# An antibody meets a PaaI family thioesterase

A phenylalanine sits beside a tyrosine near the end of a helix, its ring facing an antibody. That helix, with nearby strands and loops, forms our site on a PaaI family thioesterase from Brevibacterium. Nothing here was measured: every structure and every effect on binding was computed.

The target: MIRKYRPVHGGAHVVIAESLASLHSYFISGRPVVGVDLNATHVRAAKDGHVHATATLNHHGRTMINHEVRMTDDEGRLLSIVRITNMVLGAKR

The starting antibody Fv: VH: QVQLVQSGAEVRKPGASVTVSCKTSGYSFSLLVIVWVRQAPGQGLEWMGVIIPALDKTYFAQKFKGRVTLTRDTSTSTVFMELSSLRSDDTAIYYCARFRYELDGSILVPRFDFWGQGTLVTVSS VL: DIVMTQSPLSLPVTPGEAASISCRSSQSLEVPQGLNYLDWYLQKPGQSPQLLIYLASKRFTGVPHRFSGSGSGTEFTLKISRVEAEDVGVYYCMQTMVNPTFGQGTKVEIK

Here is the predicted structure of the unmutated complex.
Amino acid sequence: MIRKYRPVHGGAHVVIAESLASLHSYFISGRPVVGVDLNATHVRAAKDGHVHATATLNHHGRTMINHEVRMTDDEGRLLSIVRITNMVLGAKR
Amino acid sequence: QVQLVQSGAEVRKPGASVTVSCKTSGYSFSLLVIVWVRQAPGQGLEWMGVIIPALDKTYFAQKFKGRVTLTRDTSTSTVFMELSSLRSDDTAIYYCARFRYELDGSILVPRFDFWGQGTLVTVSS
Amino acid sequence: DIVMTQSPLSLPVTPGEAASISCRSSQSLEVPQGLNYLDWYLQKPGQSPQLLIYLASKRFTGVPHRFSGSGSGTEFTLKISRVEAEDVGVYYCMQTMVNPTFGQGTKVEIK
Repeated sequence: MIRKYRPVHGGAHVVIAESLASLHSYFISGRPVVGVDLNATHVRAAKDGHVHATATLNHHGRTMINHEVRMTDDEGRLLSIVRITNMVLGAKR
Repeated sequence: QVQLVQSGAEVRKPGASVTVSCKTSGYSFSLLVIVWVRQAPGQGLEWMGVIIPALDKTYFAQKFKGRVTLTRDTSTSTVFMELSSLRSDDTAIYYCARFRYELDGSILVPRFDFWGQGTLVTVSS
Repeated sequence: DIVMTQSPLSLPVTPGEAASISCRSSQSLEVPQGLNYLDWYLQKPGQSPQLLIYLASKRFTGVPHRFSGSGSGTEFTLKISRVEAEDVGVYYCMQTMVNPTFGQGTKVEIK
């Protein structure tokens, strides 16, 4: 999944990534979710231009869902990698 | 400010299809998530489905799977809802609305905060 | 599907009077974090629905303070402390726990 966003400073990469992962987790589980773990690695400063986000589903369990979101520049160079774990709220044990 | 402007009223015969458009403005289209809700005359509200441009995904209420198609045109910031195999009980006002998905403290809090003006679709013989 | 049941279905009020609308869900809308996934919407005559309350008790931007929401689990209440003429319309509760569903609506009218 690839989305184009106007450039914003580095903290916004994390917000965008968590929001996309949480949105996907909500729909594939059919239930509310909360972020319980987030890890971000910023490997390149953002330049002028757009940031592209690509979310990959790593794990879809009953109660835990994990995504990786890769943020790239217009030239395809990696800017950030964010991993997000959501917990499904109200899930039966 | 987010605005959602829908296409005009439609009349169709049973068995036909209809497409309703929802033109968006006031927010980045790539970040918008649009739900569709309908209301039969004198009846309540019924959620139909959602289109998520950022994930290239659509999800539907079970009742509408197989009959509803949601698409988008990014160049015009417009979302389209097509309902096929129309029946008389599909007569309703069809609304598009923004699905608010921004996080509150890492918690996704869904709500429909801005609505289009509605499109009457009449299905009659 | 979670079934949402509203009462009353019709509520005639005198301007300045308080109003109370109940919403019951077939399953709990409360998560262990204490949040309740319940919205309230108002549809004024001839208009689209508008969001009033989300998470059972949070007022949406621009909603007058005479509107308040409360409740948890399976029982929720919307209160209007002093009904005004502009408050007439149909009020809907909606759950967002699992695939959104609406209550039948409560029609508030000036009598």

Numbering runs sequentially along each chain. Antibody residues are labelled heavy or light, and all others belong to the target. In each round, a script made swaps in the template, the best design so far.

## Round 1

We began with heavy p.Leu55Ile, p.Ser106Phe and p.Leu108Gly, plus light p.Tyr37Leu. In CDR-H2, heavy Leu55 had touched Met1, Leu20, Leu23 and His24. In CDR-H3, heavy Ser106 had hydrogen-bonded to Glu18 and the Gly35 backbone, while heavy Leu108 lay against Ser22, Leu23 and Tyr26 and bonded backbone to backbone with Val33. Light Tyr37, in CDR-L1, had rested on Pro32.

Introduced into the template, these swaps produced a predicted loss in binding. The pose shifted: heavy Ile55 kept only Met1, heavy Phe106 lost the Glu18 bond, and heavy Gly108 hardly reached the target, although light Leu37 still met Pro32. Lost packing along the helix probably contributed.

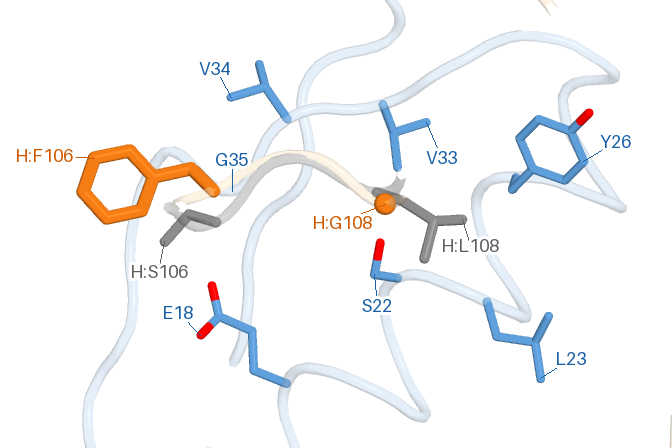
Heavy p.Ser106Phe and p.Leu108Gly near Glu18, Ser22, Tyr26 and Gly35, with old side chains gray, new ones orange and target residues blue. Only one of the repeated predictions is pictured each time, with dashes for its possible hydrogen bonds; only those that persist from model to model count as bonds in the text.

## Round 2

Next came heavy p.Ala54Val, p.Leu55Phe, p.Phe99Asp and p.Leu108Phe. Heavy Ala54 had touched Arg3, and heavy Phe99 had packed against Leu23, Tyr26 and Phe27, alongside the two helix-facing leucines.

The consequence was that predicted binding worsened sharply. No reliable pose emerged, so we had no new contacts to read. Putting a charge against that hydrophobic surface was a plausible cause, though not an isolated one.

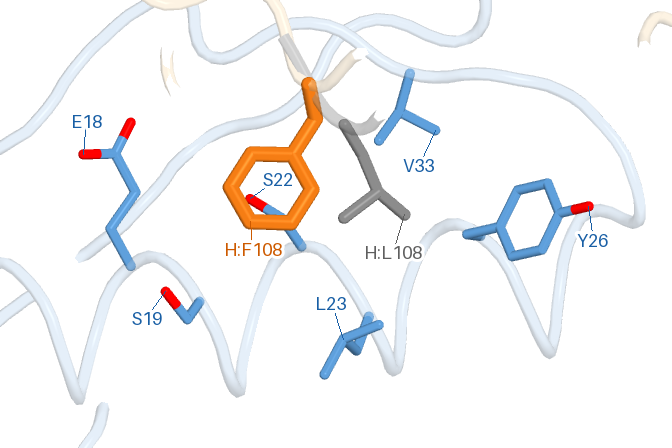
Heavy p.Leu108Phe, shown with Ser22, Leu23, Tyr26 and Val33.

## Round 3

Here we had heavy p.Leu31Phe, p.Leu55His and p.Leu108His, with light p.Tyr37Phe. Heavy Leu31, in CDR-H1, had leaned on Tyr5, the other two leucines on the helix, and light Tyr37 on Pro32.

As for modelled binding, it suffered badly. In a shifted pose, heavy His55 bonded to the Met1 backbone and heavy His108 to Glu18 and Ser22, but both left Leu23. Heavy Phe31 only grazed the target, while light Phe37 kept Pro32. Hydrogen bonds seemed a poor trade for hydrophobic packing.

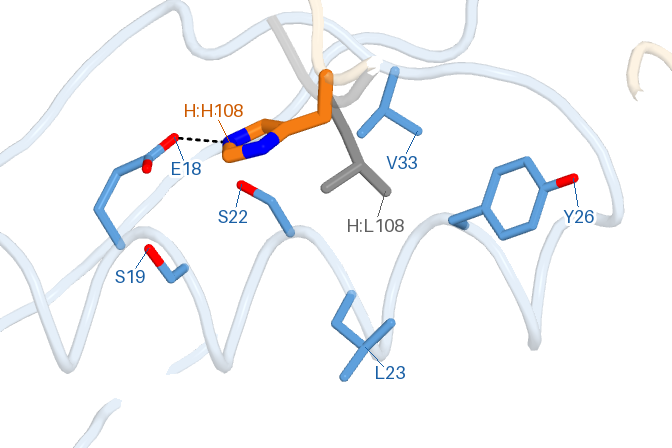
Heavy p.Leu108His, shown with Glu18, Ser22, Leu23 and Tyr26.

## Round 4

This round combined heavy p.Tyr59Arg and p.Leu108Phe with light p.Tyr37Phe. The old residues had contacted Phe27, the helix and Val33, and Pro32, respectively.

Placed in the template, the trio lowered predicted binding. Heavy Arg59 still touched Phe27 and bonded to its backbone, heavy Phe108 covered Leu23 and Tyr26, and light Phe37 held Pro32. But heavy Val50 and Phe99 lost Phe27, suggesting that the packing around that ring had loosened.

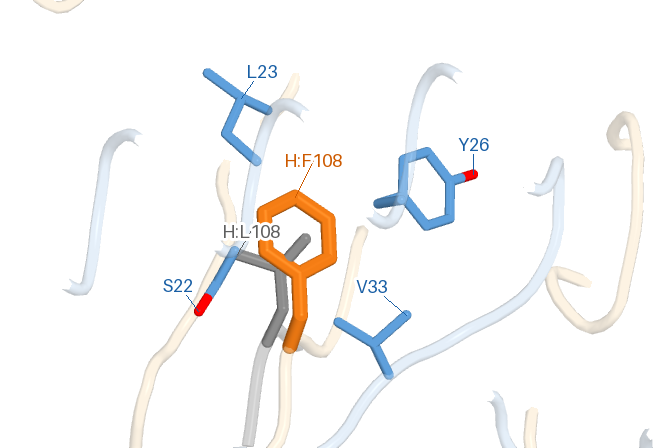
Heavy p.Leu108Phe beside Ser22, Leu23, Tyr26 and Val33.

## Round 5

Heavy p.Pro53Asp and p.Leu55Val both fell in CDR-H2. The proline had made no lasting contact, whereas the leucine had bridged Met1 and the helix.

The result was that computed binding worsened. Heavy Asp53 stayed off the target, and heavy Val55 kept Met1 and His24 but lost Leu20 and Leu23. Valine was probably too short, and removing proline may also have relaxed the loop.

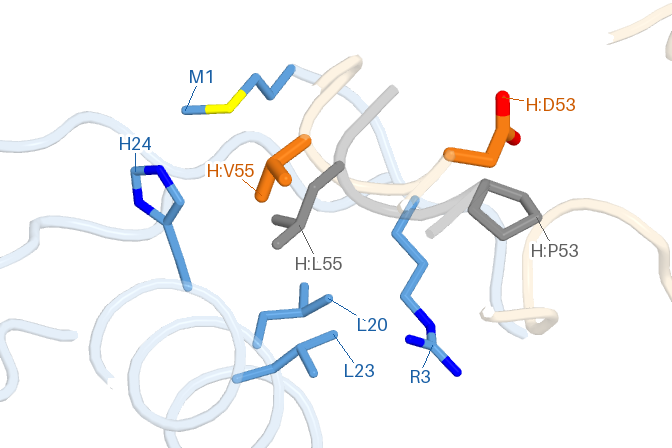
Heavy p.Leu55Val and p.Pro53Asp, shown with Met1, Leu20, Leu23 and His24.

## Round 6

Then came heavy p.Leu31Ile, p.Ile52Thr, p.Tyr59Glu and p.Leu108Tyr. Heavy Leu31 had touched Tyr5, heavy Ile52 and Tyr59 had shared Phe27, and heavy Ile52 and Leu108 had shared Leu23.

On the matter of these swaps, predicted binding suffered severely. The complex could not be placed with confidence. Making two neighbours of Phe27 more polar may have been costly.

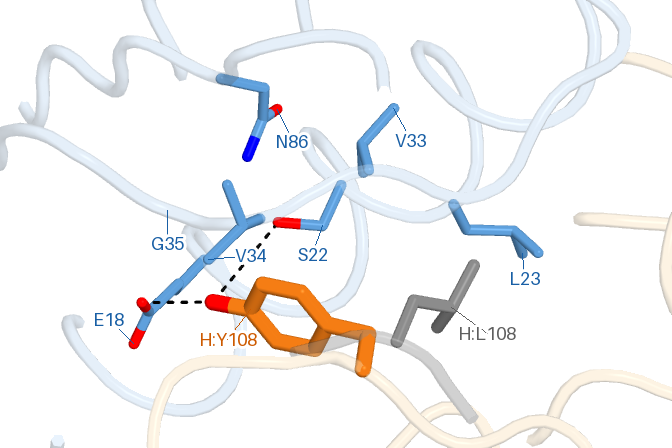
Heavy p.Leu108Tyr, shown with Glu18, Ser22, Leu23 and Val33.

## Round 7

We returned to CDR-H2 with heavy p.Pro53Ser and p.Ala54Asp. Of the old pair, only the alanine had steadily touched the target, at Arg3.

Introduced together, they produced a loss in predicted binding. Heavy Asp54 formed a salt bridge with Arg3, and heavy Ser53 remained out of contact. Those contacts did not explain the loss; as in round 5, the loop may have missed its proline.

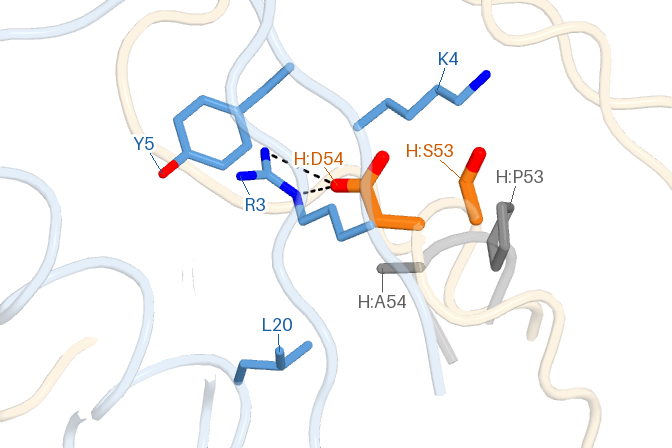
Heavy p.Ala54Asp and p.Pro53Ser, shown with Arg3, Lys4, Tyr5 and Leu20.

## Round 8

Two tyrosines changed, through heavy p.Tyr59Asp and light p.Tyr37Asp. Their rings had rested on Phe27 and Pro32, respectively.

The consequence was far weaker predicted binding. There was no trustworthy pose to inspect, but a short, charged aspartate would be expected to cover either nonpolar partner poorly.

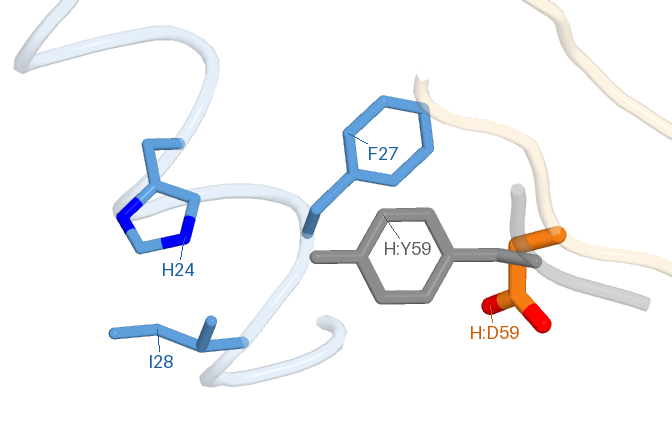
Heavy p.Tyr59Asp, shown with His24, Phe27 and Ile28.

## Round 9

Now heavy p.Leu31Glu accompanied heavy p.Leu108Phe. The first leucine had touched Tyr5, and the second Ser22, Leu23, Tyr26 and the Val33 backbone.

With this pair, predicted binding improved, and the design became the template. Heavy Glu31 formed a salt bridge with Arg3. Heavy Phe108 kept the leucine's contacts and also packed against Val33. Charge pairing and fuller packing could both have helped, but we could not divide the credit, and the same phenylalanine had appeared in losing rounds 2 and 4.

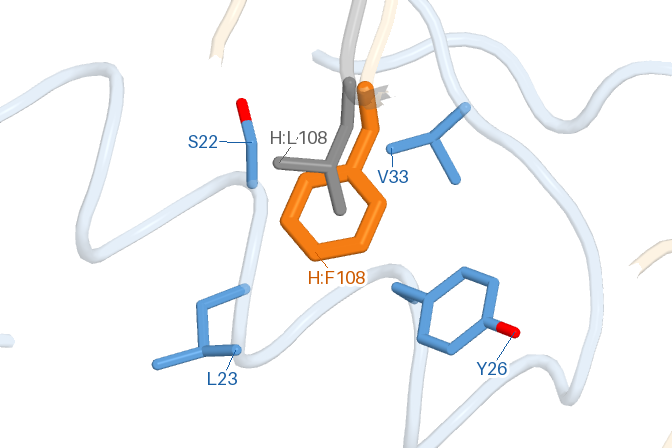
Heavy p.Leu108Phe among Ser22, Leu23, Tyr26 and Val33.

## Round 10

That template received heavy p.Phe108Arg and light p.Val31Ile. The phenylalanine had spanned the helix and Val33, and the valine had touched Leu89.

These swaps produced a large predicted loss in binding. Light Ile31 kept Leu89. Heavy Arg108 paired with Glu18 but gave up Leu23, Tyr26 and Val33, and the salt bridge from heavy Glu31 vanished. As with histidine, reaching for Glu18 apparently sacrificed more useful packing.

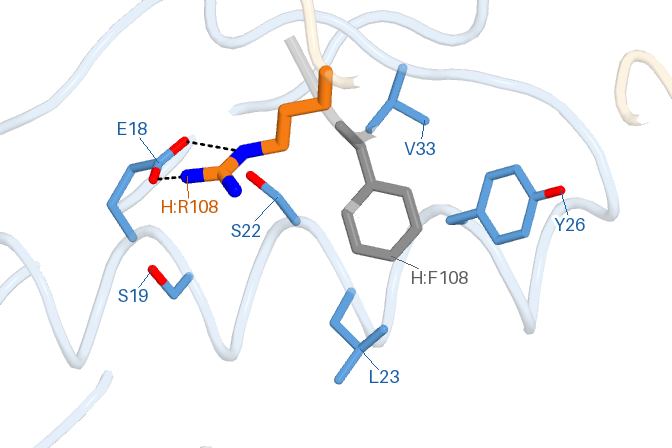
Heavy p.Phe108Arg, shown with Glu18, Leu23, Tyr26 and Val33.

## Round 11

Next were heavy p.Ala54Tyr and p.Tyr101Phe. In this template, the alanine had touched Arg3 and bonded to the Ile2 backbone. The tyrosine had hydrogen-bonded to Arg3 and packed against Ser19 and Leu23.

The outcome was that modelled binding worsened greatly. Heavy Phe101 kept the packing but had no hydroxyl for Arg3. Heavy Tyr54 bonded to Arg3, lost the Ile2 bond and reached Leu20 and Leu23, which heavy Leu55 relinquished. The big ring may have crowded out its neighbour.

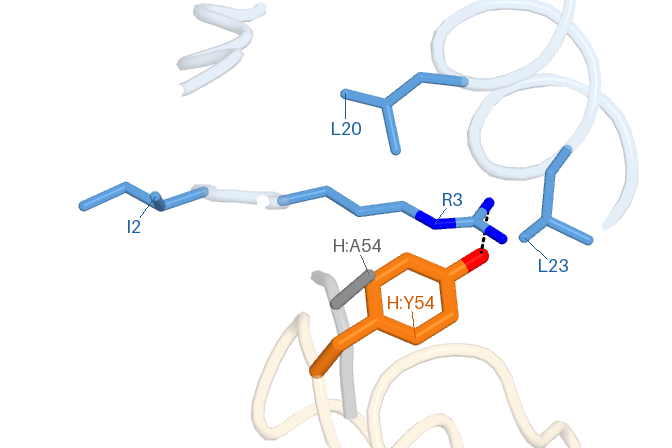
Heavy p.Ala54Tyr, shown with Ile2, Arg3, Leu20 and Leu23.

## Round 12

Heavy p.Ala54Pro came with light p.Met97Phe and p.Asn99Pro, both in CDR-L3. The alanine had met Ile2 and Arg3, the methionine had touched Pro32, and the asparagine had brushed Gly30.

On the matter of this trio, computed binding improved, giving us a new template. Heavy Pro54 stayed against Arg3, and light Phe97 covered Arg31 and Pro32. Light Pro99 made no stable contact, but neighbouring light Val98 gained Tyr26, Phe27 and a backbone bond to Gly30. The broader ring and stiffer loops may each have contributed.

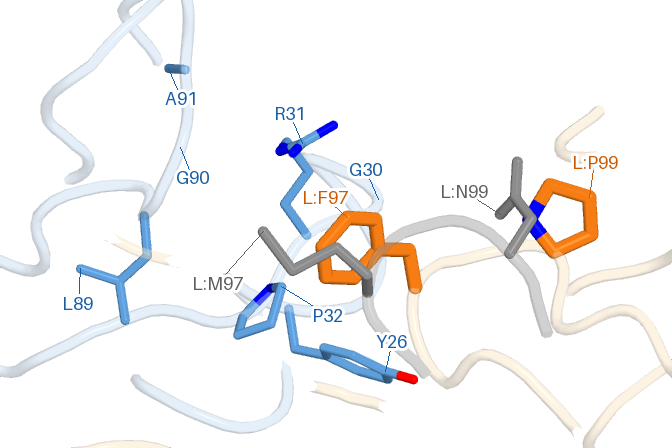
Light p.Met97Phe and p.Asn99Pro, shown with Tyr26, Gly30, Arg31 and Pro32.

## Round 13

We then had heavy p.Ile107Leu and light p.Pro32Leu. The isoleucine had packed against Val34, while the proline had only skimmed Gly90.

Introduced into the template, they reduced predicted binding. Light Leu32 gained Leu89, but heavy Leu107 made only glancing contact with Val34. Losing the proline might have altered CDR-L1, though the contacts left the cause unsettled.

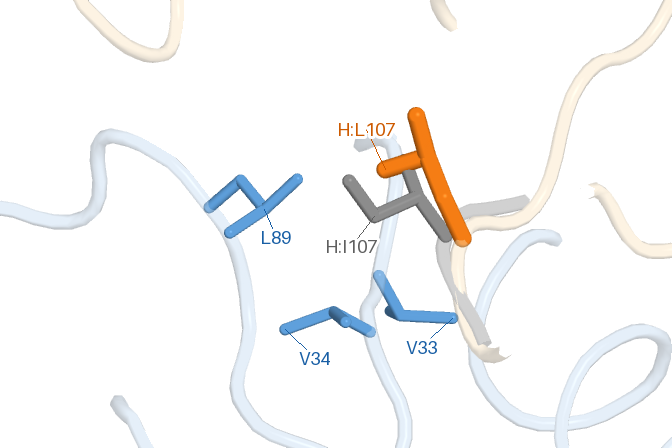
Heavy p.Ile107Leu, shown with Val33, Val34 and Leu89.

## Round 14

This set comprised heavy p.Phe99Leu, p.Tyr101Lys and p.Ile107Phe, plus light p.Tyr37Ala. Heavy Phe99 had touched Leu23, Tyr26 and Phe27, heavy Tyr101 had met Leu23, heavy Ile107 Val34, and light Tyr37 Pro32.

The consequence was a steep fall in predicted binding. Heavy Lys101 retained Leu23, but heavy Leu99 lost Tyr26, heavy Phe107 left Val34, and light Ala37 no longer reached Pro32. Heavy Leu55 also lost most of its partners. Packing seemed to have eroded across the site.

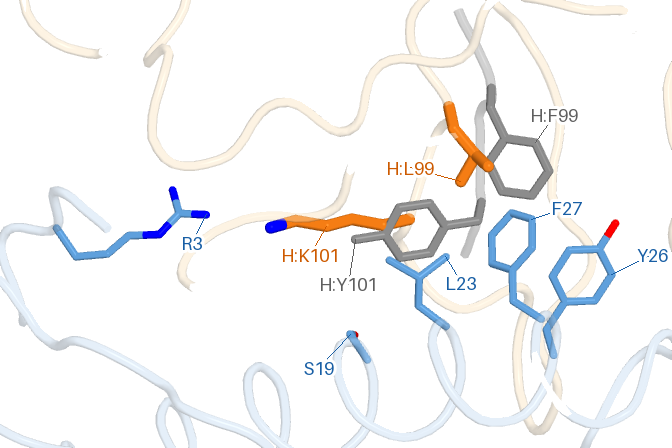
Heavy p.Phe99Leu and p.Tyr101Lys, shown with Ser19, Leu23, Tyr26 and Phe27.

## Round 15

Heavy p.Phe99Thr and p.Ser106Met joined light p.Tyr37Arg. The old residues had engaged the helix's aromatic pair, Glu18 and Gly35, and Pro32, respectively.

Here expected binding suffered heavily. No dependable pose was found. Removing two rings and a hydrogen-bonding hydroxyl offered several possible reasons.

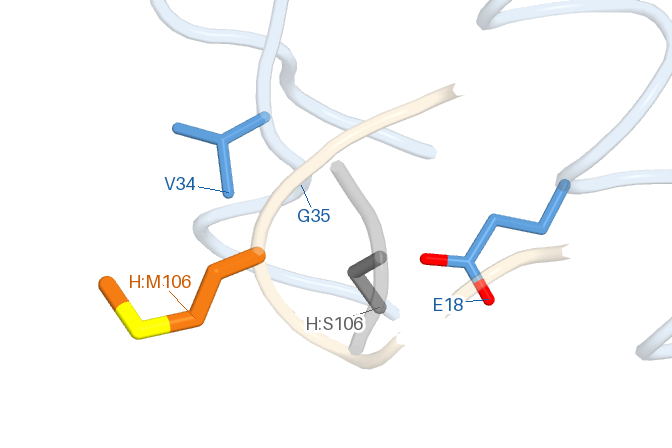
Heavy p.Ser106Met, shown with Glu18, Val34 and Gly35.

## Round 16

This round brought heavy p.Ile107Leu and p.Val109Leu, with light p.Tyr37Phe and p.Val98Gly. Heavy Ile107 had touched Val34, and heavy Val109 nothing consistently. Light Tyr37 had met Pro32, and light Val98 had contacted Tyr26, Phe27 and Gly30.

Introduced into the template, these swaps produced a predicted gain in binding and were kept. Heavy Leu107 held Val34, light Phe37 held Pro32, and heavy Leu109 stayed off the target. Light Gly98 gave up most of the valine's contact, yet light Val31 gained Pro32, light Pro32 gained Leu89, and light Phe97 gained Gly90. Perhaps the light chain settled more closely, though no single swap could be credited.

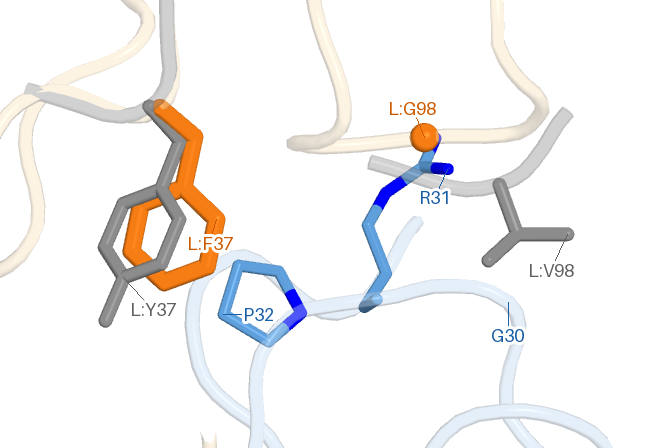
Light p.Val98Gly and p.Tyr37Phe near Gly30, Arg31 and Pro32, with the old antibody laid onto the new pose.

## What the predictions favor

The best design carried the swaps from rounds 9, 12 and 16. Its interface was modelled with confidence, and its predicted binding was far better than at the start.

The final antibody: VH: QVQLVQSGAEVRKPGASVTVSCKTSGYSFSELVIVWVRQAPGQGLEWMGVIIPPLDKTYFAQKFKGRVTLTRDTSTSTVFMELSSLRSDDTAIYYCARFRYELDGSLFLPRFDFWGQGTLVTVSS VL: DIVMTQSPLSLPVTPGEAASISCRSSQSLEVPQGLNFLDWYLQKPGQSPQLLIYLASKRFTGVPHRFSGSGSGTEFTLKISRVEAEDVGVYYCMQTFGPPTFGQGTKVEIK

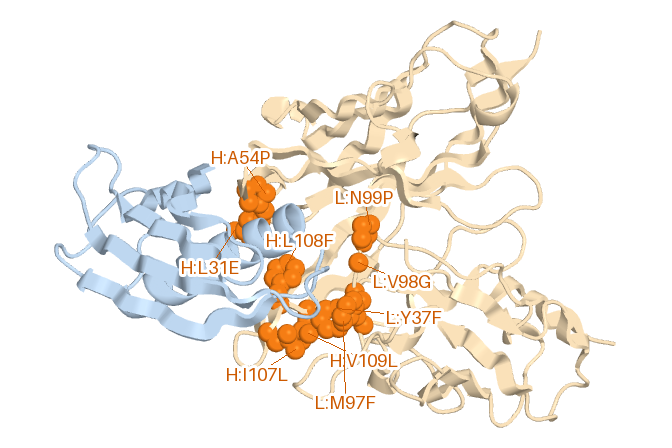
The whole final complex, with the target pale blue, the antibody pale orange and side chains differing from the start as orange spheres.

Every round changed several residues, so these lessons remain inferences. Above all, the predictions favored nonpolar cover for Leu23, Tyr26 and Phe27: aliphatic side chains at heavy 50, 52 and 55, and rings at heavy 59, 99, 101 and 108. Leucine at heavy 55 spanned Met1 and the helix as no modelled replacement did.

At the edges, they favored glutamate at heavy 31 for Arg3, serine at heavy 106 for Glu18, and an aliphatic residue at heavy 107 for Val34. Backbone bonds ran from heavy 106 and 108 to Gly35 and Val33. Pro32 suited rings at light 37 and 97, with light Val31 and Pro32 reaching Leu89.

They disfavored charge at heavy 59, 99 or 108 and light 37, a bulky ring at heavy 54, and removal of heavy Pro53 or light Pro32. Above the helix especially, new polar bonds did not appear to repay lost hydrophobic packing.